Substitutions in a minibinder against a peptidase C39-like domain

The target, a peptidase C39-like domain-containing protein from Actinomycetota: MLLDRPRGSQHPPLDWRRLAFTVQHQLQTNWCWCAVTVSVANFYGASLTQCTFANTFLSRTDCCTAAGGSGPCNQQARLGDALRTAGHLASVSPSQPSFATIQGEIDGGRPACVRIEWSGGGGHFVVVDGYLAQDQFVGVEDPWSGATDVRLSTLNSSYLGTGRVTHSYLTR

The starting binder, a helical protein of 70 residues: MTLHEFMQKEVGKEMIQKLQVAFFGMKDPKAKQTFERYYSEIVQAFQAGDYERARRLLQGLKRFVEDYLQ

The site consisted largely of target loops. In the starting model, the binder's first helix lay against target His25, its second ran past target Trp144, Trp118 and Leu160, and its third covered the target stretch from His25 to Thr29. All structures and binding outcomes described here were computed, and none was measured. Each variant was made from, and compared with, the best design up to that point, called the parent.

1. Val21Ala and Phe24Gln changed the second helix, where the valine touched target Leu160 and the phenylalanine lay against target Trp118 and Trp144. The variant was predicted to perform worse than the parent. Ala21 made no lasting contact, and Gln24 kept only Trp118. The loss of nonpolar surface was a likely cause, though either substitution could have been responsible.

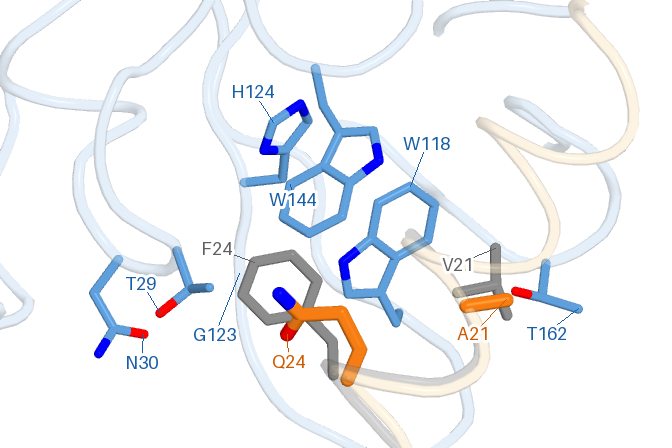
Phe24Gln and Val21Ala near target Trp118 and Trp144, with old side chains gray, new ones orange and target residues blue. Only one of the repeated predictions is pictured each time, with dashes for its possible hydrogen bonds; only those that persist from model to model count as bonds in the text.

2. Ile16Met and Leu19Met also fell in the second helix. Ile16 rested on target Trp144 and Ser145, with a backbone hydrogen bond to Trp144, which Leu19 only grazed. The modelled grip was about as tight as before. Met16 kept the bond and the Ser145 contact but no longer packed against the tryptophan, while Met19 stayed peripheral. Similarly sized nonpolar side chains seemed tolerable, but the parent was retained.

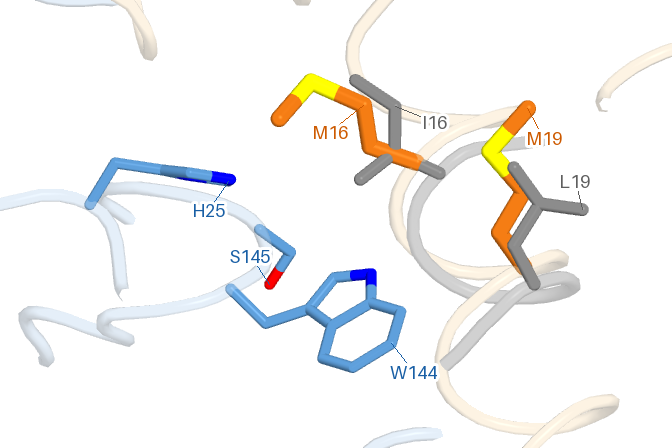
Ile16Met and Leu19Met beside target Trp144 and Ser145.

3. His4Arg, Ile16Met and Gly25Gln came together. His4, in the first helix, touched target His25 and Gly146, Ile16 sat on target Trp144 and Ser145, and Gly25, in the second helix, had no regular partner. Predicted binding appeared diminished. Arg4 hydrogen-bonded to the target's Val23 backbone, and Gln25 brushed target Ser119 and Thr162. Met16 kept only its backbone bond, however, while binder Phe24 left Trp144 and binder Glu36 lost its bond to target Thr29. These losses may have outweighed the gains.

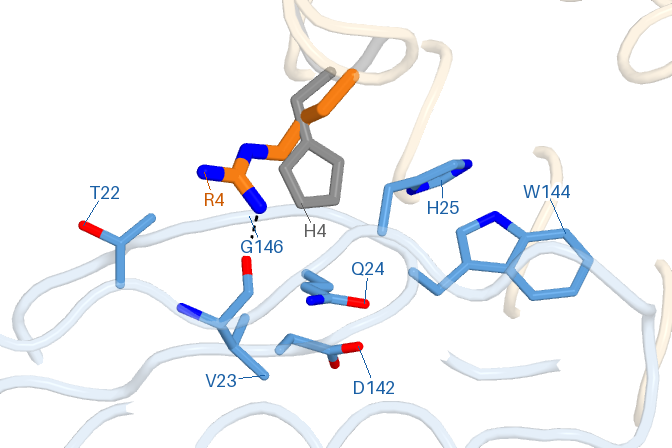
His4Arg near target Val23, His25 and Gly146.

4. His4Arg and Gly25Gln were next combined with Phe24Gln, which replaced the ring lying against target Trp118 and Trp144. Predicted affinity was essentially unaltered, and the parent stayed. Arg4 again reached the target's Val23 backbone, and binder Gln24 hydrogen-bonded to Trp118. New polar contacts may have offset the lost aromatic packing.

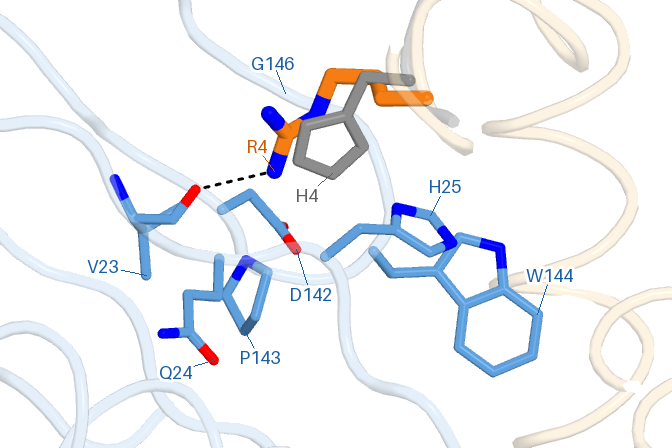
His4Arg with target Val23, His25 and Pro143.

5. His4Arg and Phe24Gln were joined by Gln20His. Gln20, midway along the second helix, lay against target Trp118 and Trp144 and hydrogen-bonded to target His124 and Asp142. This form was computed to perform worse than the parent. His20 packed among the aromatic residues but made neither bond, and binder Ile16 and Val21 lost target Ser145 and Leu160, respectively. Changing neighboring positions 20 and 24 together may have unsettled the helix's fit.

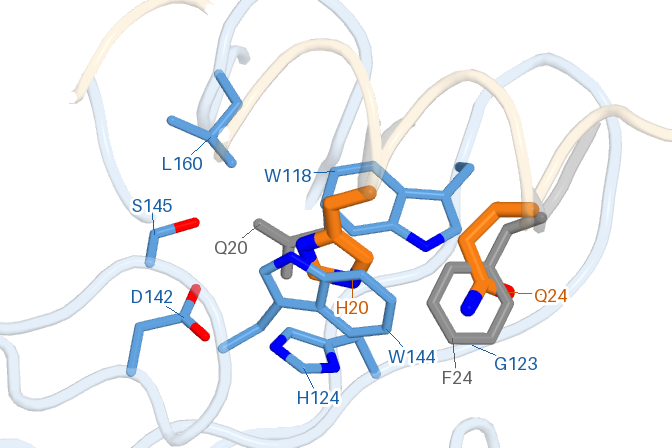
Gln20His and Phe24Gln among target Trp118, His124, Asp142 and Trp144.

6. Ile16Phe enlarged the side chain on target Trp144 and Ser145, while Lys27His replaced a loop lysine that hydrogen-bonded to the target's Gly120 backbone. The predicted grip was far looser. Phe16 still packed but lost the backbone bond, and His27 found no stable partner. Histidine probably lacked the lysine's reach, and the bulkier ring at 16 may also have shifted the helix.

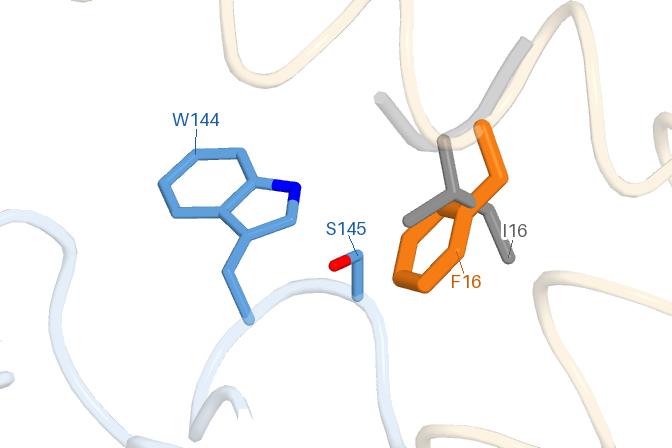
Ile16Phe beside target Trp144 and Ser145.

7. Met7Leu altered a first-helix contact with target His25, and Gly25Gln added a side chain where the binder had no steady contact. Modelled binding appeared enhanced, and this variant became the parent. Leu7 stayed on His25, Gln25 hydrogen-bonded to target Thr162, and binder His4 gained target Pro143. Leucine is less flexible than methionine, and glutamine favors a helix more than glycine does, so either could have helped.

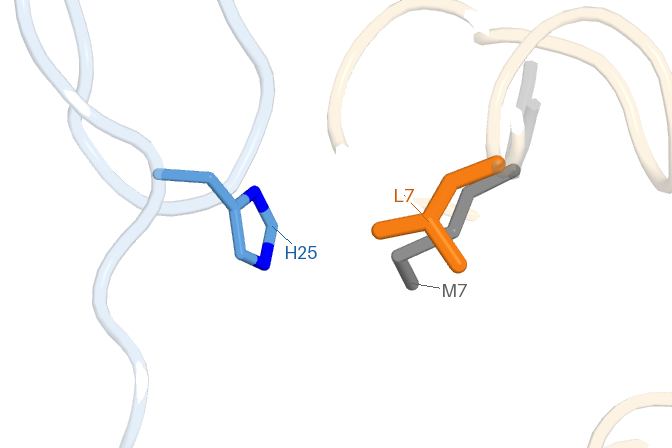
Met7Leu next to target His25.

8. Gln20His was paired with Val21Ala. In the new parent, Gln20 hydrogen-bonded to target His124, Asp142 and Ser145, and Val21 touched target Leu160 and Thr162. Predicted affinity was severely compromised. His20 packed on His124 and target Trp144 without those bonds, and Ala21 fell out of contact. Stripping polar and nonpolar contacts from adjacent positions probably left the helix poorly anchored.

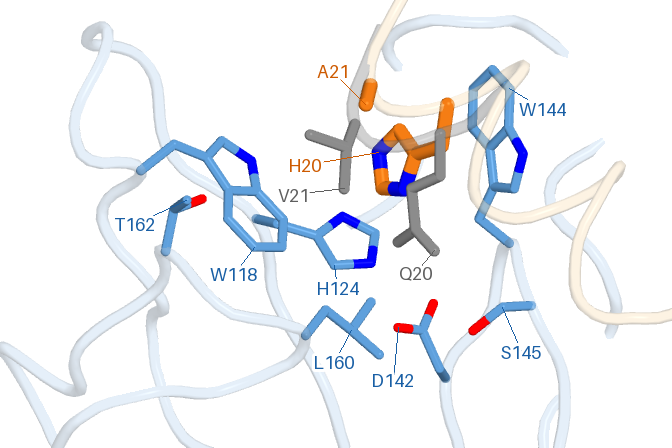
Gln20His and Val21Ala near target His124, Asp142, Ser145 and Leu160.

9. Val21Ala, at the contact with target Leu160 and Thr162, was combined with Phe23Tyr, at a second-helix ring touching target Thr29 and Trp144. The variant was expected to perform worse than the parent. Tyr23 hydrogen-bonded to target Thr29 and Asn30 but left Trp144, and binder Gln20 lost its bonds to target Asp142 and Ser145. Every variant carrying Ala21 had lost ground, suggesting that the valine's bulk mattered, although it was never changed alone.

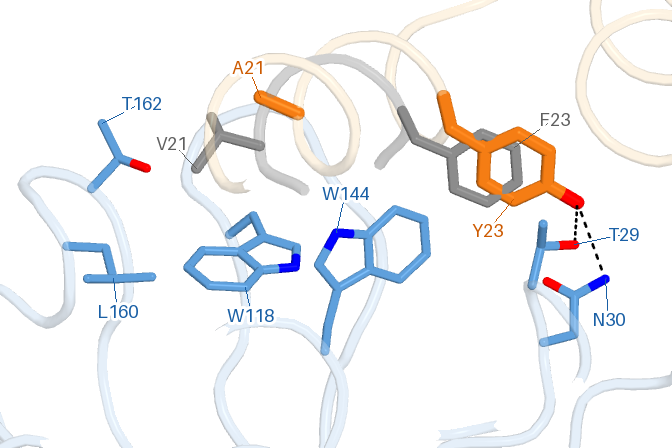
Phe23Tyr and Val21Ala with target Thr29, Asn30, Trp144 and Leu160.

10. His4Arg and Phe24Gln were applied to the current parent. Here His4 hydrogen-bonded to target His25 and touched Pro143 and Gly146, while Phe24 lay on target Trp118 and Trp144. The computed grip was looser than before. Arg4 formed a salt bridge with target Glu141 but abandoned His25, and binder Gln24 bonded to Trp118 without touching Trp144. The new polar contacts apparently did not repay the lost packing.

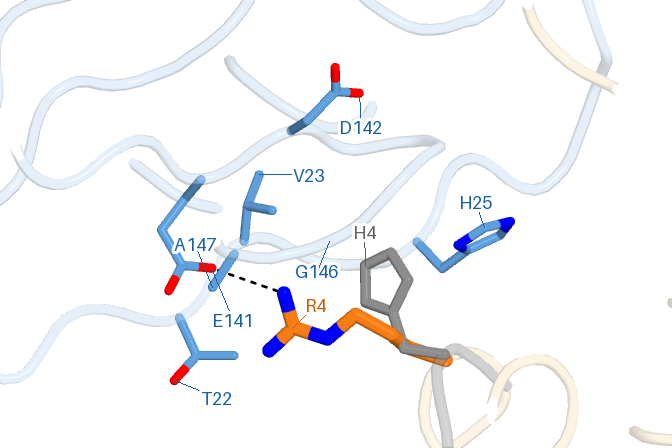
His4Arg near target His25, Glu141 and Gly146.

11. Leu3Ala and Leu7Val shortened first-helix side chains that rested on target His25. Binding appeared diminished in the prediction. Ala3 still touched the histidine, but Val7 did not, and binder Ile16 lost its backbone bond to target Trp144. The smaller residues probably covered His25 less well, and valine is also a poorer helix former.

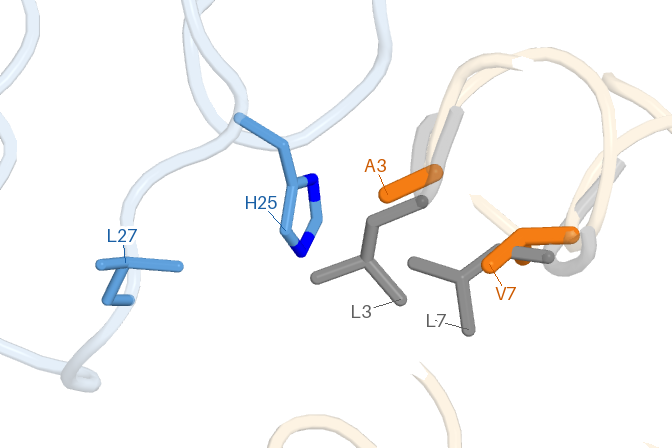
Leu3Ala and Leu7Val beside target His25 and Leu27.

12. Ile16Val and Leu19Lys changed residues on and beside target Trp144, and Glu36Asp shortened a third-helix residue hydrogen-bonded to target Thr29. Predicted affinity dropped sharply. All three positions kept their contacts, so the contacts did not explain the result. A charge near the tryptophan, or the weaker helix preferences of valine and aspartate, might have contributed.

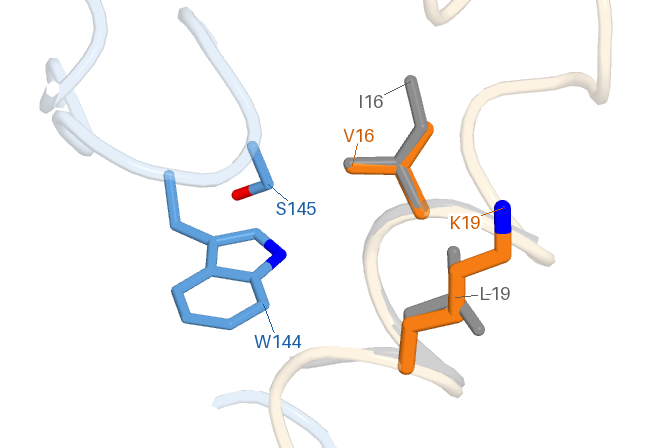
Ile16Val and Leu19Lys near target Trp144 and Ser145.

13. Leu19Phe enlarged the residue skimming target Trp144, and Lys27Ile replaced the lysine bonded to the target's Gly120 backbone. This form was predicted to perform far worse than the parent. Phe19 packed against the tryptophan, but Ile27, whose side chain cannot donate a hydrogen bond, made no lasting contact. As in variant 6, losing the loop's anchor was a plausible cause.

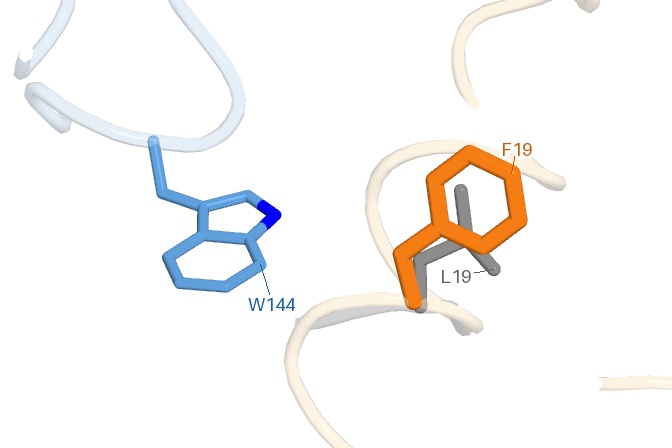
Leu19Phe next to target Trp144.

14. Phe24Tyr came with Phe35Leu and Val43Phe in the third helix. Phe24 touched target Trp118 and Trp144, Phe35 touched target Thr29 and Trp144, and Val43 touched target Leu27. The modelled grip was much looser. Tyr24 hydrogen-bonded to target His124 and Phe43 stayed on Leu27, but Tyr24 left Trp144 and Leu35 hardly reached it. Thinning the aromatic cover around that tryptophan was the likeliest reason.

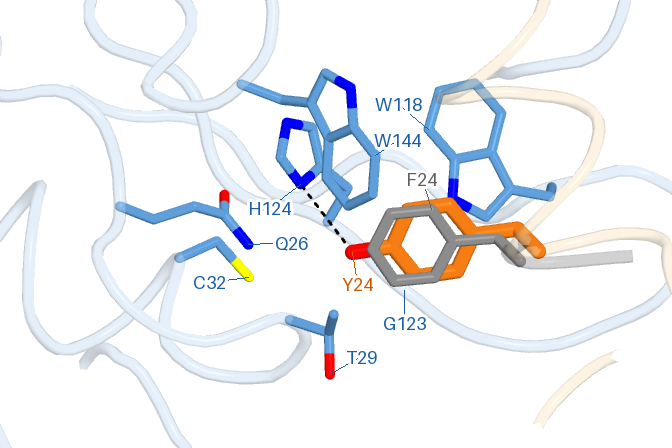
Phe24Tyr among target Trp118, His124 and Trp144.

15. Lys27Phe, Phe35Leu and Val43Ser altered the binder's contacts with target Gly120, with Thr29 and Trp144, and with Leu27, respectively. Predicted binding appeared greatly diminished. The model could not place the binder reliably, so no new contacts could be read. Removing a hydrogen-bond donor while shrinking two nonpolar side chains may have been too much at once.

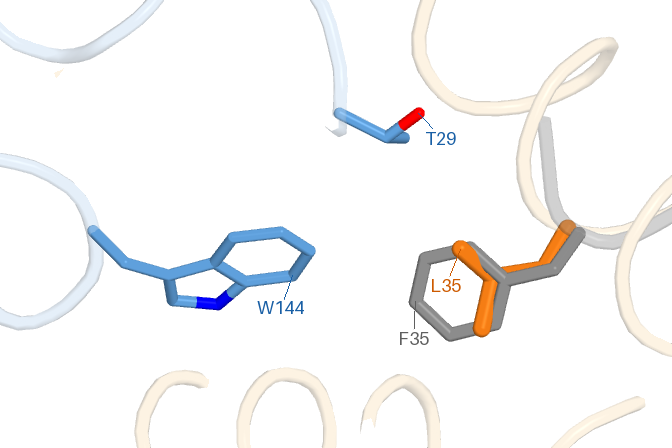
Phe35Leu with target Thr29 and Trp144.

16. Ile16Tyr, Lys27Arg and Glu36Leu replaced the residue on target Trp144 and Ser145, the donor to target Gly120, and the hydrogen-bond partner of target Thr29. Expected affinity was heavily compromised. The binder's position was again too uncertain to interpret. Arginine can still donate hydrogen bonds, so the bulk of Tyr16 or the missing carboxylate at 36 could equally have been responsible.

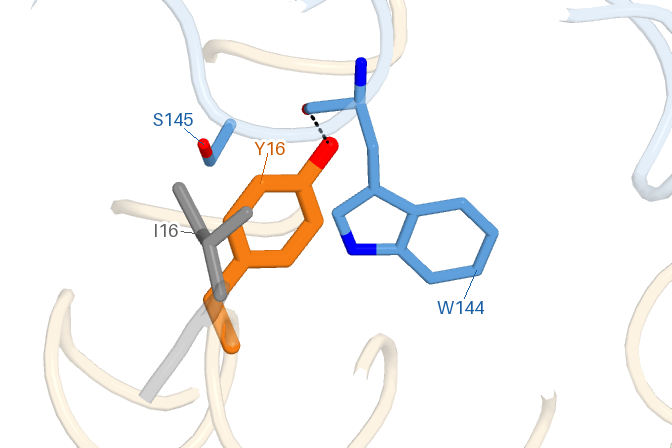
Ile16Tyr near target Trp144 and Ser145.

17. His4Arg and Gln20His were combined with Ser40Glu. His4 lay on target His25, Pro143 and Gly146, Gln20 bonded to target His124, Asp142 and Ser145, and Ser40, in the third helix, just brushed target Gln28 and Ser70. The variant was predicted to perform better than the parent and replaced it. Glu40 hydrogen-bonded to the side chain and backbone of Ser70. Arg4 bonded to His25 and the backbone of Asp142 and Pro143, while His20 kept the Ser145 bond and packed on His124 and Trp144. Glutamate's longer reach was an attractive explanation, since the other two substitutions had not featured in any earlier gain, but none was isolated.

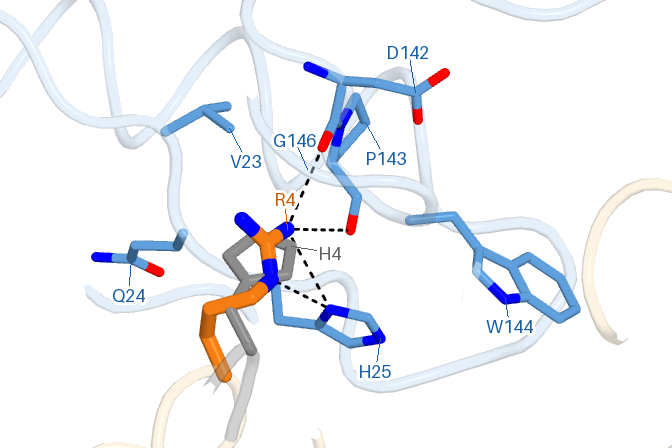
His4Arg with target His25, Asp142 and Pro143.

Variant 17 was the best design overall, carrying His4Arg, Met7Leu, Gln20His, Gly25Gln and Ser40Glu. It was predicted to bind far better than the starting design, and its interface was modelled with confidence.

Final sequence: MTLREFLQKEVGKEMIQKLHVAFFQMKDPKAKQTFERYYEEIVQAFQAGDYERARRLLQGLKRFVEDYLQ

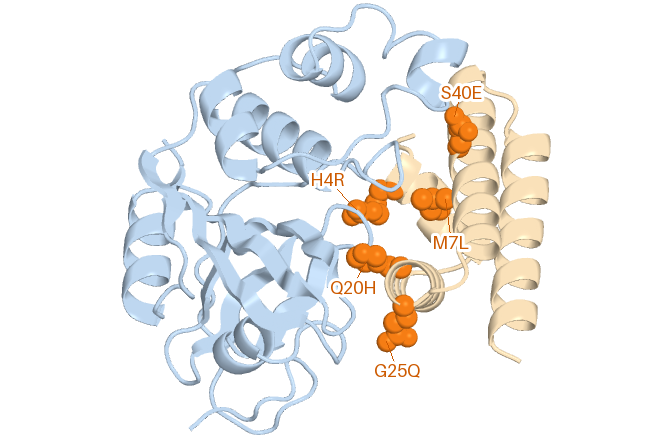
The final complex, with the target pale blue, the binder pale orange and side chains that differ from the start as orange spheres.

The predictions favor a binder that surrounds target Trp144 with nonpolar side chains, here Ile16, Phe23, Phe35 and Tyr39, with Phe24 on target Trp118. They favor leucines at binder positions 3 and 7 over target His25, and valines at 21 and 43 against target Leu160 and Leu27.

Around this core, the favored binder residues are polar and long enough to reach their partners: Lys27 to target Gly120, Glu36 to target Thr29, Glu40 to target Ser70 and Arg4 to the target's Asp142 and Pro143 backbone. Binder Lys13 and Tyr39 also bond to the target backbone, though neither was varied. Position 20 suits a polar residue able to pack and hydrogen-bond, with histidine's merit depending on the accompanying substitutions. Glutamine at 25 came with a gain, but its bond to target Thr162 was not evident in the final model.

The predictions argue against replacing Lys27, shrinking Leu3, Leu7, Val21, Phe35 or Glu36, putting an aromatic ring at 16, or trading packing on target Trp144 for a hydrogen bond alone. Because substitutions always came in groups, each of these preferences remains an inference.